The starting design was a 94-residue minibinder that laid a four-stranded sheet against a largely helical face of its target, an anti-sigma factor antagonist from Bacteroidales. All structures and outcomes described here were computed, and none was measured.

Target sequence: MKVSLTTNDSKTTVRIEGRLDTVAANDLEQALSPVWEQSHPDLYLDCRDMEYISSSGLRVFLKLKKYVLAQNGRLEVSELQPMVKGVFEMTGFDKLLLS

Starting binder sequence: NSEDEEYGLAFLEEGPGKKSLQITRPNISEEVLKKLEELVKKEVGKKNVKADEDDMEHDGKLVRTLWFDLNKDMSPSKKKKIIKKAIKLIKKLQ

Folding the sequences together gives this model.
Amino acid sequence: MKVSLTTNDSKTTVRIEGRLDTVAANDLEQALSPVWEQSHPDLYLDCRDMEYISSSGLRVFLKLKKYVLAQNGRLEVSELQPMVKGVFEMTGFDKLLLS
Amino acid sequence: NSEDEEYGLAFLEEGPGKKSLQITRPNISEEVLKKLEELVKKEVGKKNVKADEDDMEHDGKLVRTLWFDLNKDMSPSKKKKIIKKAIKLIKKLQ
């Protein structure tokens, strides 16, 4: 799994590639450290190359969404690969994160 | 078709011999949450289950996310049994 953050004009793009398993979820949460300091975060999660997501990965996404809502920010998520989209649908995270 | 439809209820694969059960549902009371934890621990074995929960407000509703980390493989029939019992608990106590 590879994660990178790029901030341009106060918008932060979080790019996630590969398999977001339990170990990778911890790495992602640590990489998001700068986001936890932002007021009114404006985030785009680019997950087009994310091939797999674990329950641990979903928890990081939930934590991120909760933070963004608490700070009156914005969270957008890219299109998801079919298998990952299926996981979001089975868990109801499509409703929580992609609405 | 109800506005209070179940959001999610799924077993997820975490790796070799490791699974999770994830439940996402608006309007789950503390009583239902505790009974769901008891159900999963009874069916899987208390030592094989780590339970956690979180919540958020979504569309004016309190949505609960329940996370059961399972350190044991289960048959498809056992998974179906757990899912059926969980749905029954949620519906009975709404």

On the binder's first strand, L9 formed a backbone hydrogen bond with target M90, L12 lay against target S55 and T91, and E14 hydrogen-bonded to S55. From the third and fourth strands, M56, T65 and W67 covered a hydrophobic patch comprising target L58, L62, F93 and L96. Binder H58 bonded to the backbone of target K95, while binder D54 and D69 formed salt bridges with target K66 and R59, respectively.

Each candidate carried swaps in the binder and was compared with the baseline, the best design up to that point.

## Positions 6 and 57

Swapping E to L at positions 6 and 57 left the ranking essentially unchanged, and the baseline stood. The glutamates had only grazed target K95 and L69, and the leucines engaged no further, so both sites appeared peripheral.

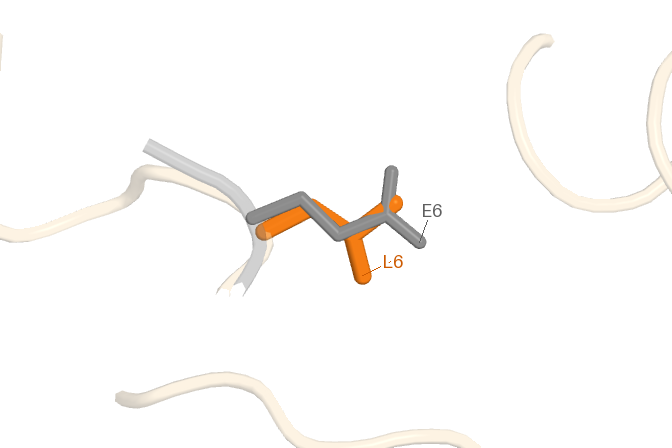
E to L at position 6, with no target residue near enough to draw; close-ups show old side chains in gray, new ones in orange and target residues in blue. Dashes in these pictures mark polar contacts in a single prediction; the description keeps to bonds found in a majority of the models.

## Positions 12 and 67

L to N at position 12, with W to D at position 67, was strongly disfavored by the calculation. No reliable binding pose emerged. Both swaps replaced hydrophobic interface residues with small polar ones, and burying a carboxylate near target L58 and F93 would probably have been costly.

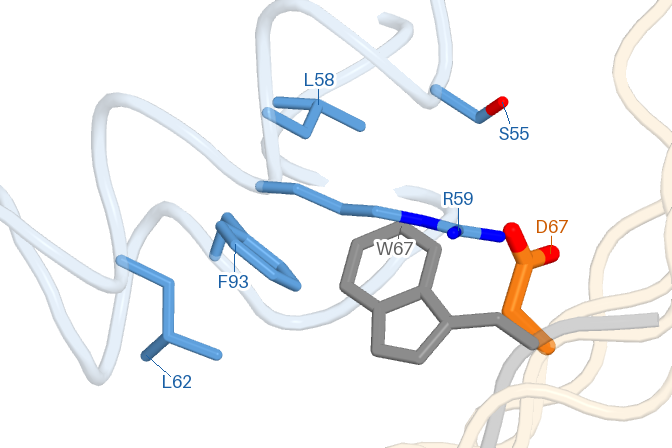
W to D at position 67, overlaid on the earlier pose, with target L58, R59, L62 and F93.

## Positions 58 and 67

With H to I at position 58 and W to L at position 67, the modelled interface deteriorated sharply. Isoleucine still touched target L96 but could not reproduce the histidine's bond to the K95 backbone. Leucine reached only target R59, whereas tryptophan had also covered S55, L58 and F93. Either loss could have been responsible.

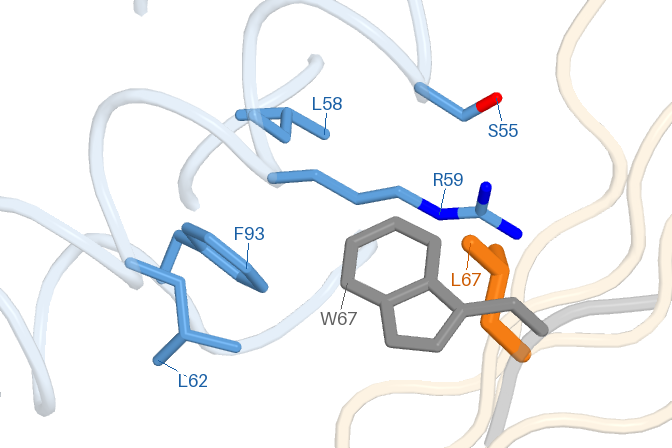
W to L at position 67, with target S55, L58, R59 and F93.

## Positions 9 and 55

The candidate combining L to I at position 9 and D to L at position 55 ranked lower. I9 preserved the backbone bond to target M90, but L55 lost the one to target K66, and binder M56 slipped off target L96. Removing an acid beside a lysine was not a sufficient explanation, as a later swap showed.

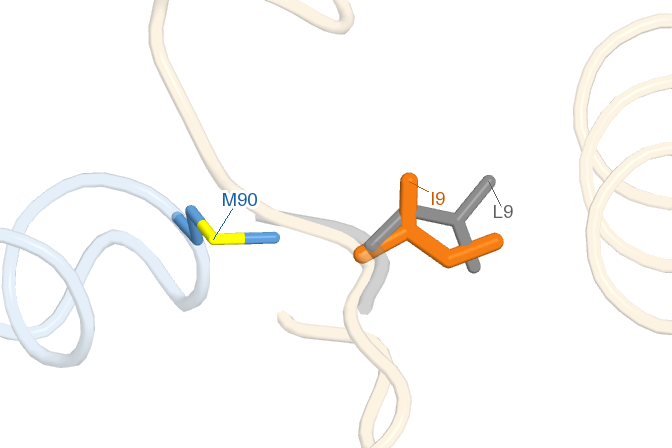
L to I at position 9, beside target M90.

## Positions 12 and 20

Predicted affinity was lower after L to Y at position 12 and S to A at position 20. Tyrosine extended to target L58 and V87, while binder W67 shifted from L58 to L62, suggesting that the larger ring crowded its neighbor. Position 20 remained at the fringe of target S55.

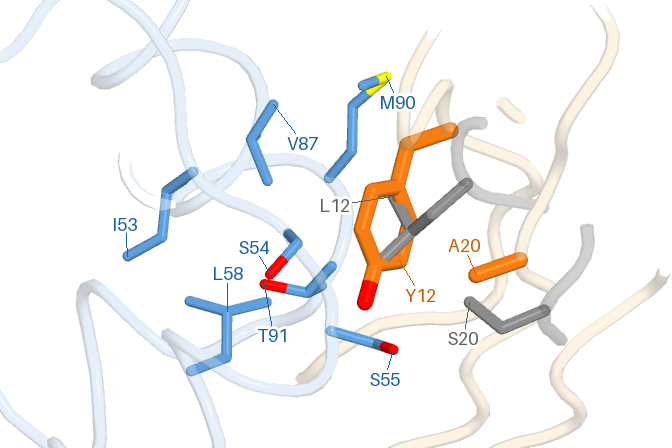
L to Y at position 12 and S to A at position 20, with target S55, L58, V87 and T91.

## Positions 12 and 69

L to F at position 12, together with D to N at position 69, was predicted to be damaging. Phenylalanine also spread onto target L58 and V87, but binder E14 lost its bond to the target S55 backbone. Neutral N69 gave up the salt bridge to target R59. Broader packing at position 12 had again brought no net gain.

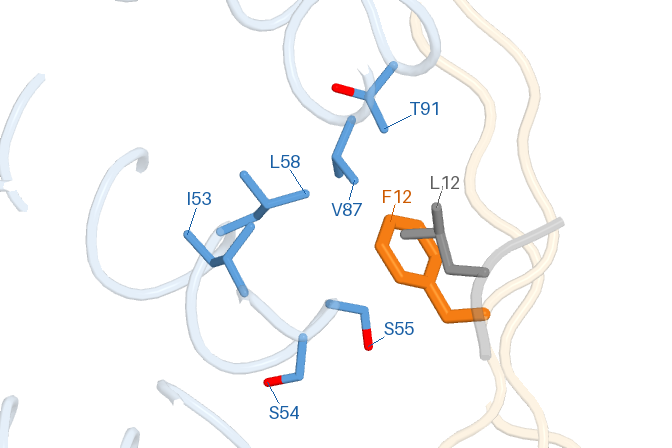
L to F at position 12, with target S55, L58, V87 and T91.

## Positions 67 and 83

The candidate with W to F at position 67 and I to K at position 83 ranked higher and became the baseline. Phenylalanine packed only against target R59, but binder L12 gained target V87 and binder E14 formed backbone bonds with target T22. The smaller ring may have let the first strand settle. Position 83, on a helix, made no lasting target contact, although its contribution was not separated.

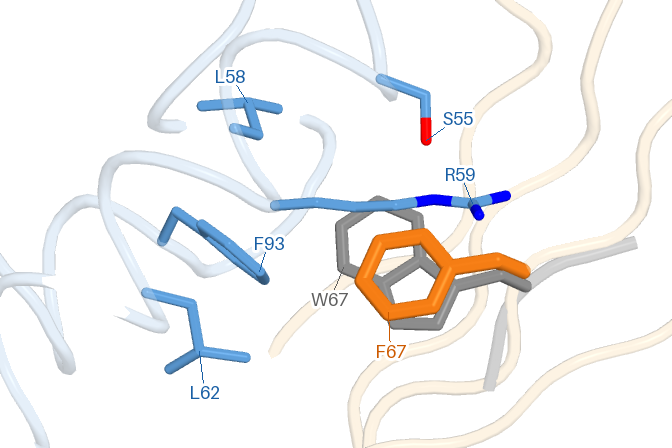
W to F at position 67, with target L58, R59, L62 and F93.

## Positions 6 and 58

E to Q at position 6 and H to D at position 58 ranked far lower. Both positions lost hydrogen bonds to target K95, and the backbone bond from binder L9 to target M90 disappeared. Because position 6 had tolerated leucine earlier, the histidine was the likelier loss.

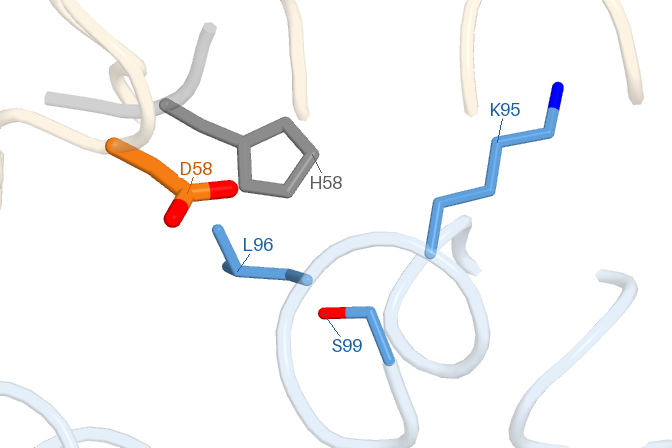
H to D at position 58, with target K95, L96 and S99.

## Positions 12 and 14

Swapping L to R at position 12 and E to D at position 14 greatly reduced predicted affinity. Arginine bonded to the target I53 backbone but abandoned T91. Aspartate retained target S55 while losing T22 and S56, plausibly because it was shorter. The bond between binder L9 and target M90 also broke.

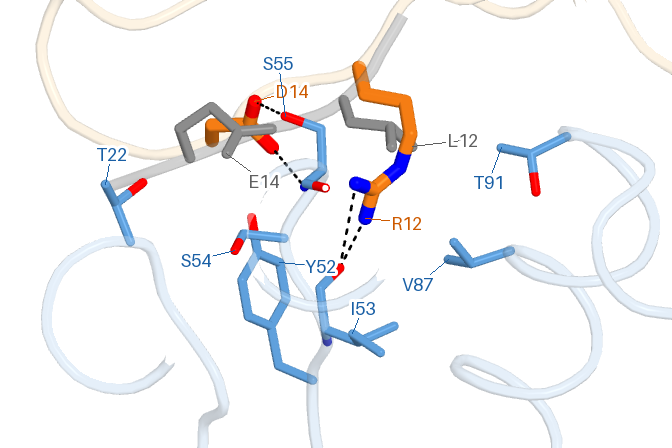
L to R at position 12 and E to D at position 14, with target T22, I53, S55 and T91.

## Position 55

D to S at position 55 was predicted to be tolerated, without displacing the baseline. Serine kept the backbone bond to target K66 that leucine had lost, suggesting that this bond mattered more than the charge.

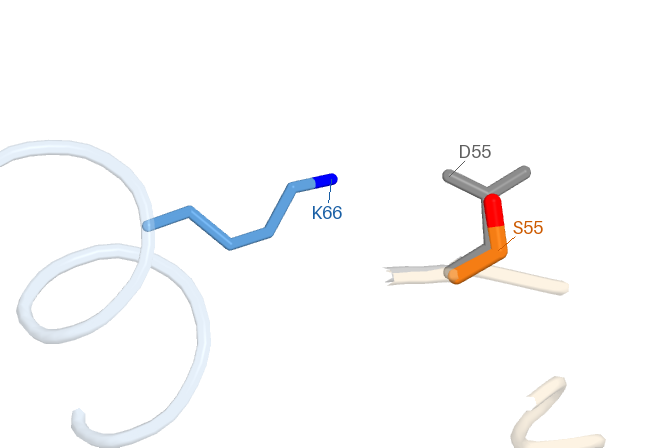
D to S at position 55, beside target K66.

## Positions 5 and 67

The calculation strongly disfavored E to A at position 5 with F to I at position 67. Alanine merely brushed target E89 and M90. Isoleucine touched target R59, as phenylalanine had, but the salt bridge from binder D69 to R59 was lost. Together with the leucine result, this suggested that a flat ring suited the site better than a branched chain.

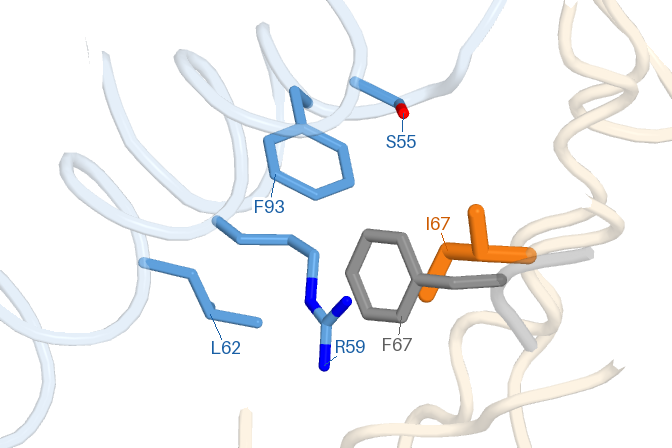
F to I at position 67, with target R59, L62 and F93.

## Position 22

The modelled interface improved with Q to V at position 22, and this swap was carried forward. Glutamine had bonded to target S55 and touched T91 and F93, whereas valine kept only T91. Binder E14 left target T22 and regained a bond to S55, and binder T24 recovered target L96. A compact, nonpolar residue with good strand propensity probably fitted this hydrophobic surface better.

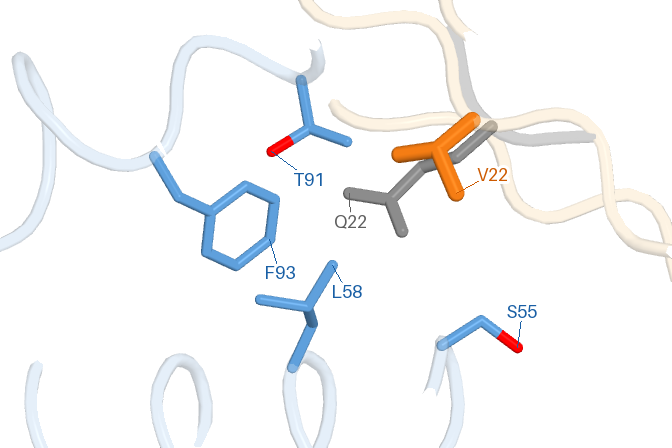
Q to V at position 22, with target S55, L58, T91 and F93.

## Position 14

E to R at position 14 was disfavored. The glutamate's bonds to the side chain and backbone of target S55 gave way to a backbone bond with target T22. Since S55 lay at the start of a helix, where exposed amide groups attract anions, a carboxylate was probably the better partner.

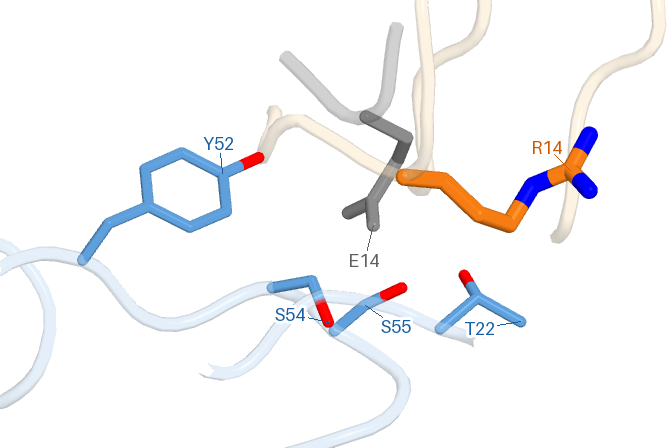
E to R at position 14, with target T22, S54 and S55.

## Positions 56 and 65

M to I at position 56 and T to V at position 65 were predicted to be advantageous, and both entered the baseline. Isoleucine retained the methionine's contacts with target L62, K65, K66, L69 and L96. Valine, a nonpolar counterpart of threonine, added target L62 to F93, and binder D52 gained a salt bridge with target R59. Tighter hydrophobic packing was plausible, but neither swap was tested alone.

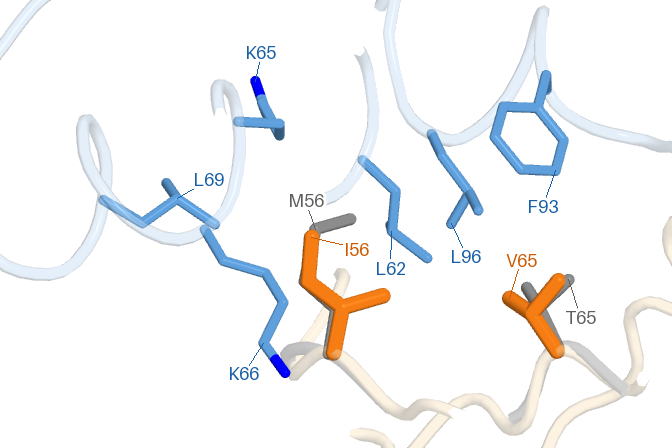
M to I at position 56 and T to V at position 65, with target L62, K66, F93 and L96.

## Positions 52 and 76

D to E at position 52 and P to E at position 76 made no appreciable difference to the ranking and were not kept. The longer acid still paired with target R59, and position 76 stayed clear of the interface.

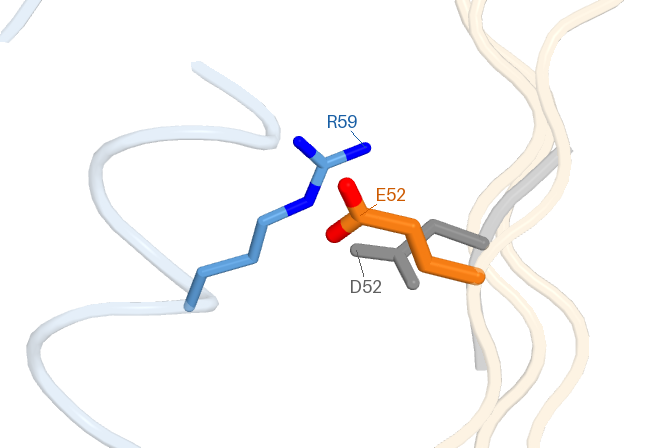
D to E at position 52, beside target R59.

## Positions 14 and 56

Predicted affinity fell steeply with E to L at position 14 and I to K at position 56. Leucine, like arginine, lost the bonds to target S55. Lysine touched only target K65, vacating the hydrophobic patch and bringing positive charge to an already basic surface.

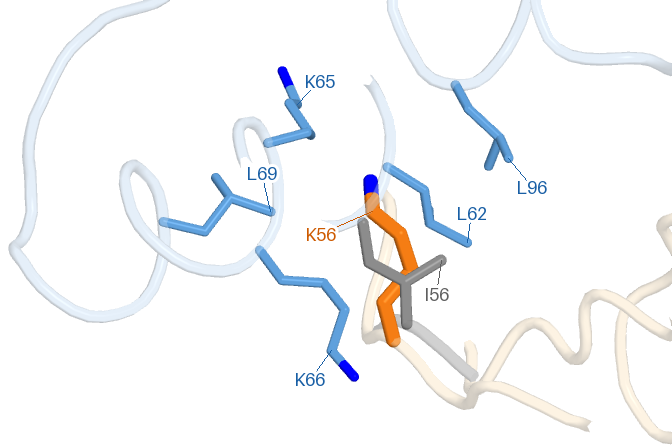
I to K at position 56, with target L62, K65, K66 and L96.

## Positions 40 and 54

V to I at position 40 with D to T at position 54 ranked level with the baseline, which was retained. Position 40 lay outside the interface. Threonine still packed against target L62 and replaced the salt bridge to K66 with a hydrogen bond, apparently an adequate substitute.

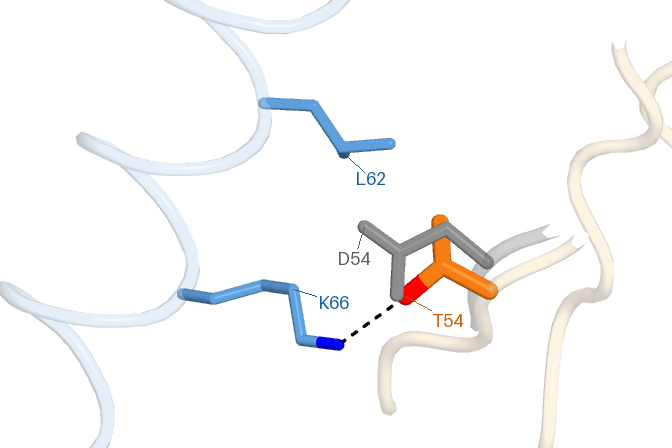
D to T at position 54, with target L62 and K66.

## The resulting design

The best design carried V22, I56, V65, F67 and K83. It ranked far above the start, with a confidently predicted interface.

Final binder sequence: NSEDEEYGLAFLEEGPGKKSLVITRPNISEEVLKKLEELVKKEVGKKNVKADEDDIEHDGKLVRVLFFDLNKDMSPSKKKKIKKKAIKLIKKLQ

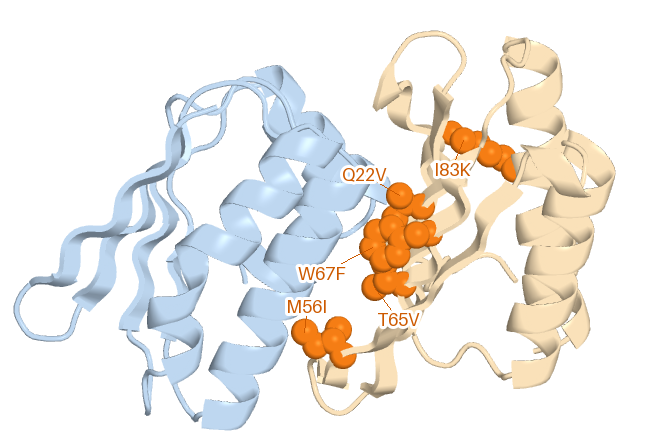
The final complex, with the target in pale blue, the binder in pale orange and side chains differing from the start as orange spheres.

The predictions favored a hydrophobic center with specific polar contacts around it. Target L62, T91, F93 and L96 were best covered by compact nonpolar residues at binder positions 22, 56 and 65 and an aromatic ring at 67, which in the final model touched target R59, L62 and F93. Leucine remained the preferred residue at 12. At the edges, the calculation favored E14 against target S55, H58 against the target K95 backbone, and an intact backbone bond from position 9 to target M90. Acids at 52 and 69 faced target R59, while small neutral polar residues were tolerated at 54 or 55.

The changes to avoid were bulky or polar residues at 12, nonaromatic residues at 67, lysine at 56, and replacement of E14 or H58. Most were tested only in pairs, so these preferences remained inferences; only valine over glutamine at 22 and glutamate over arginine at 14 were favored in single-swap comparisons.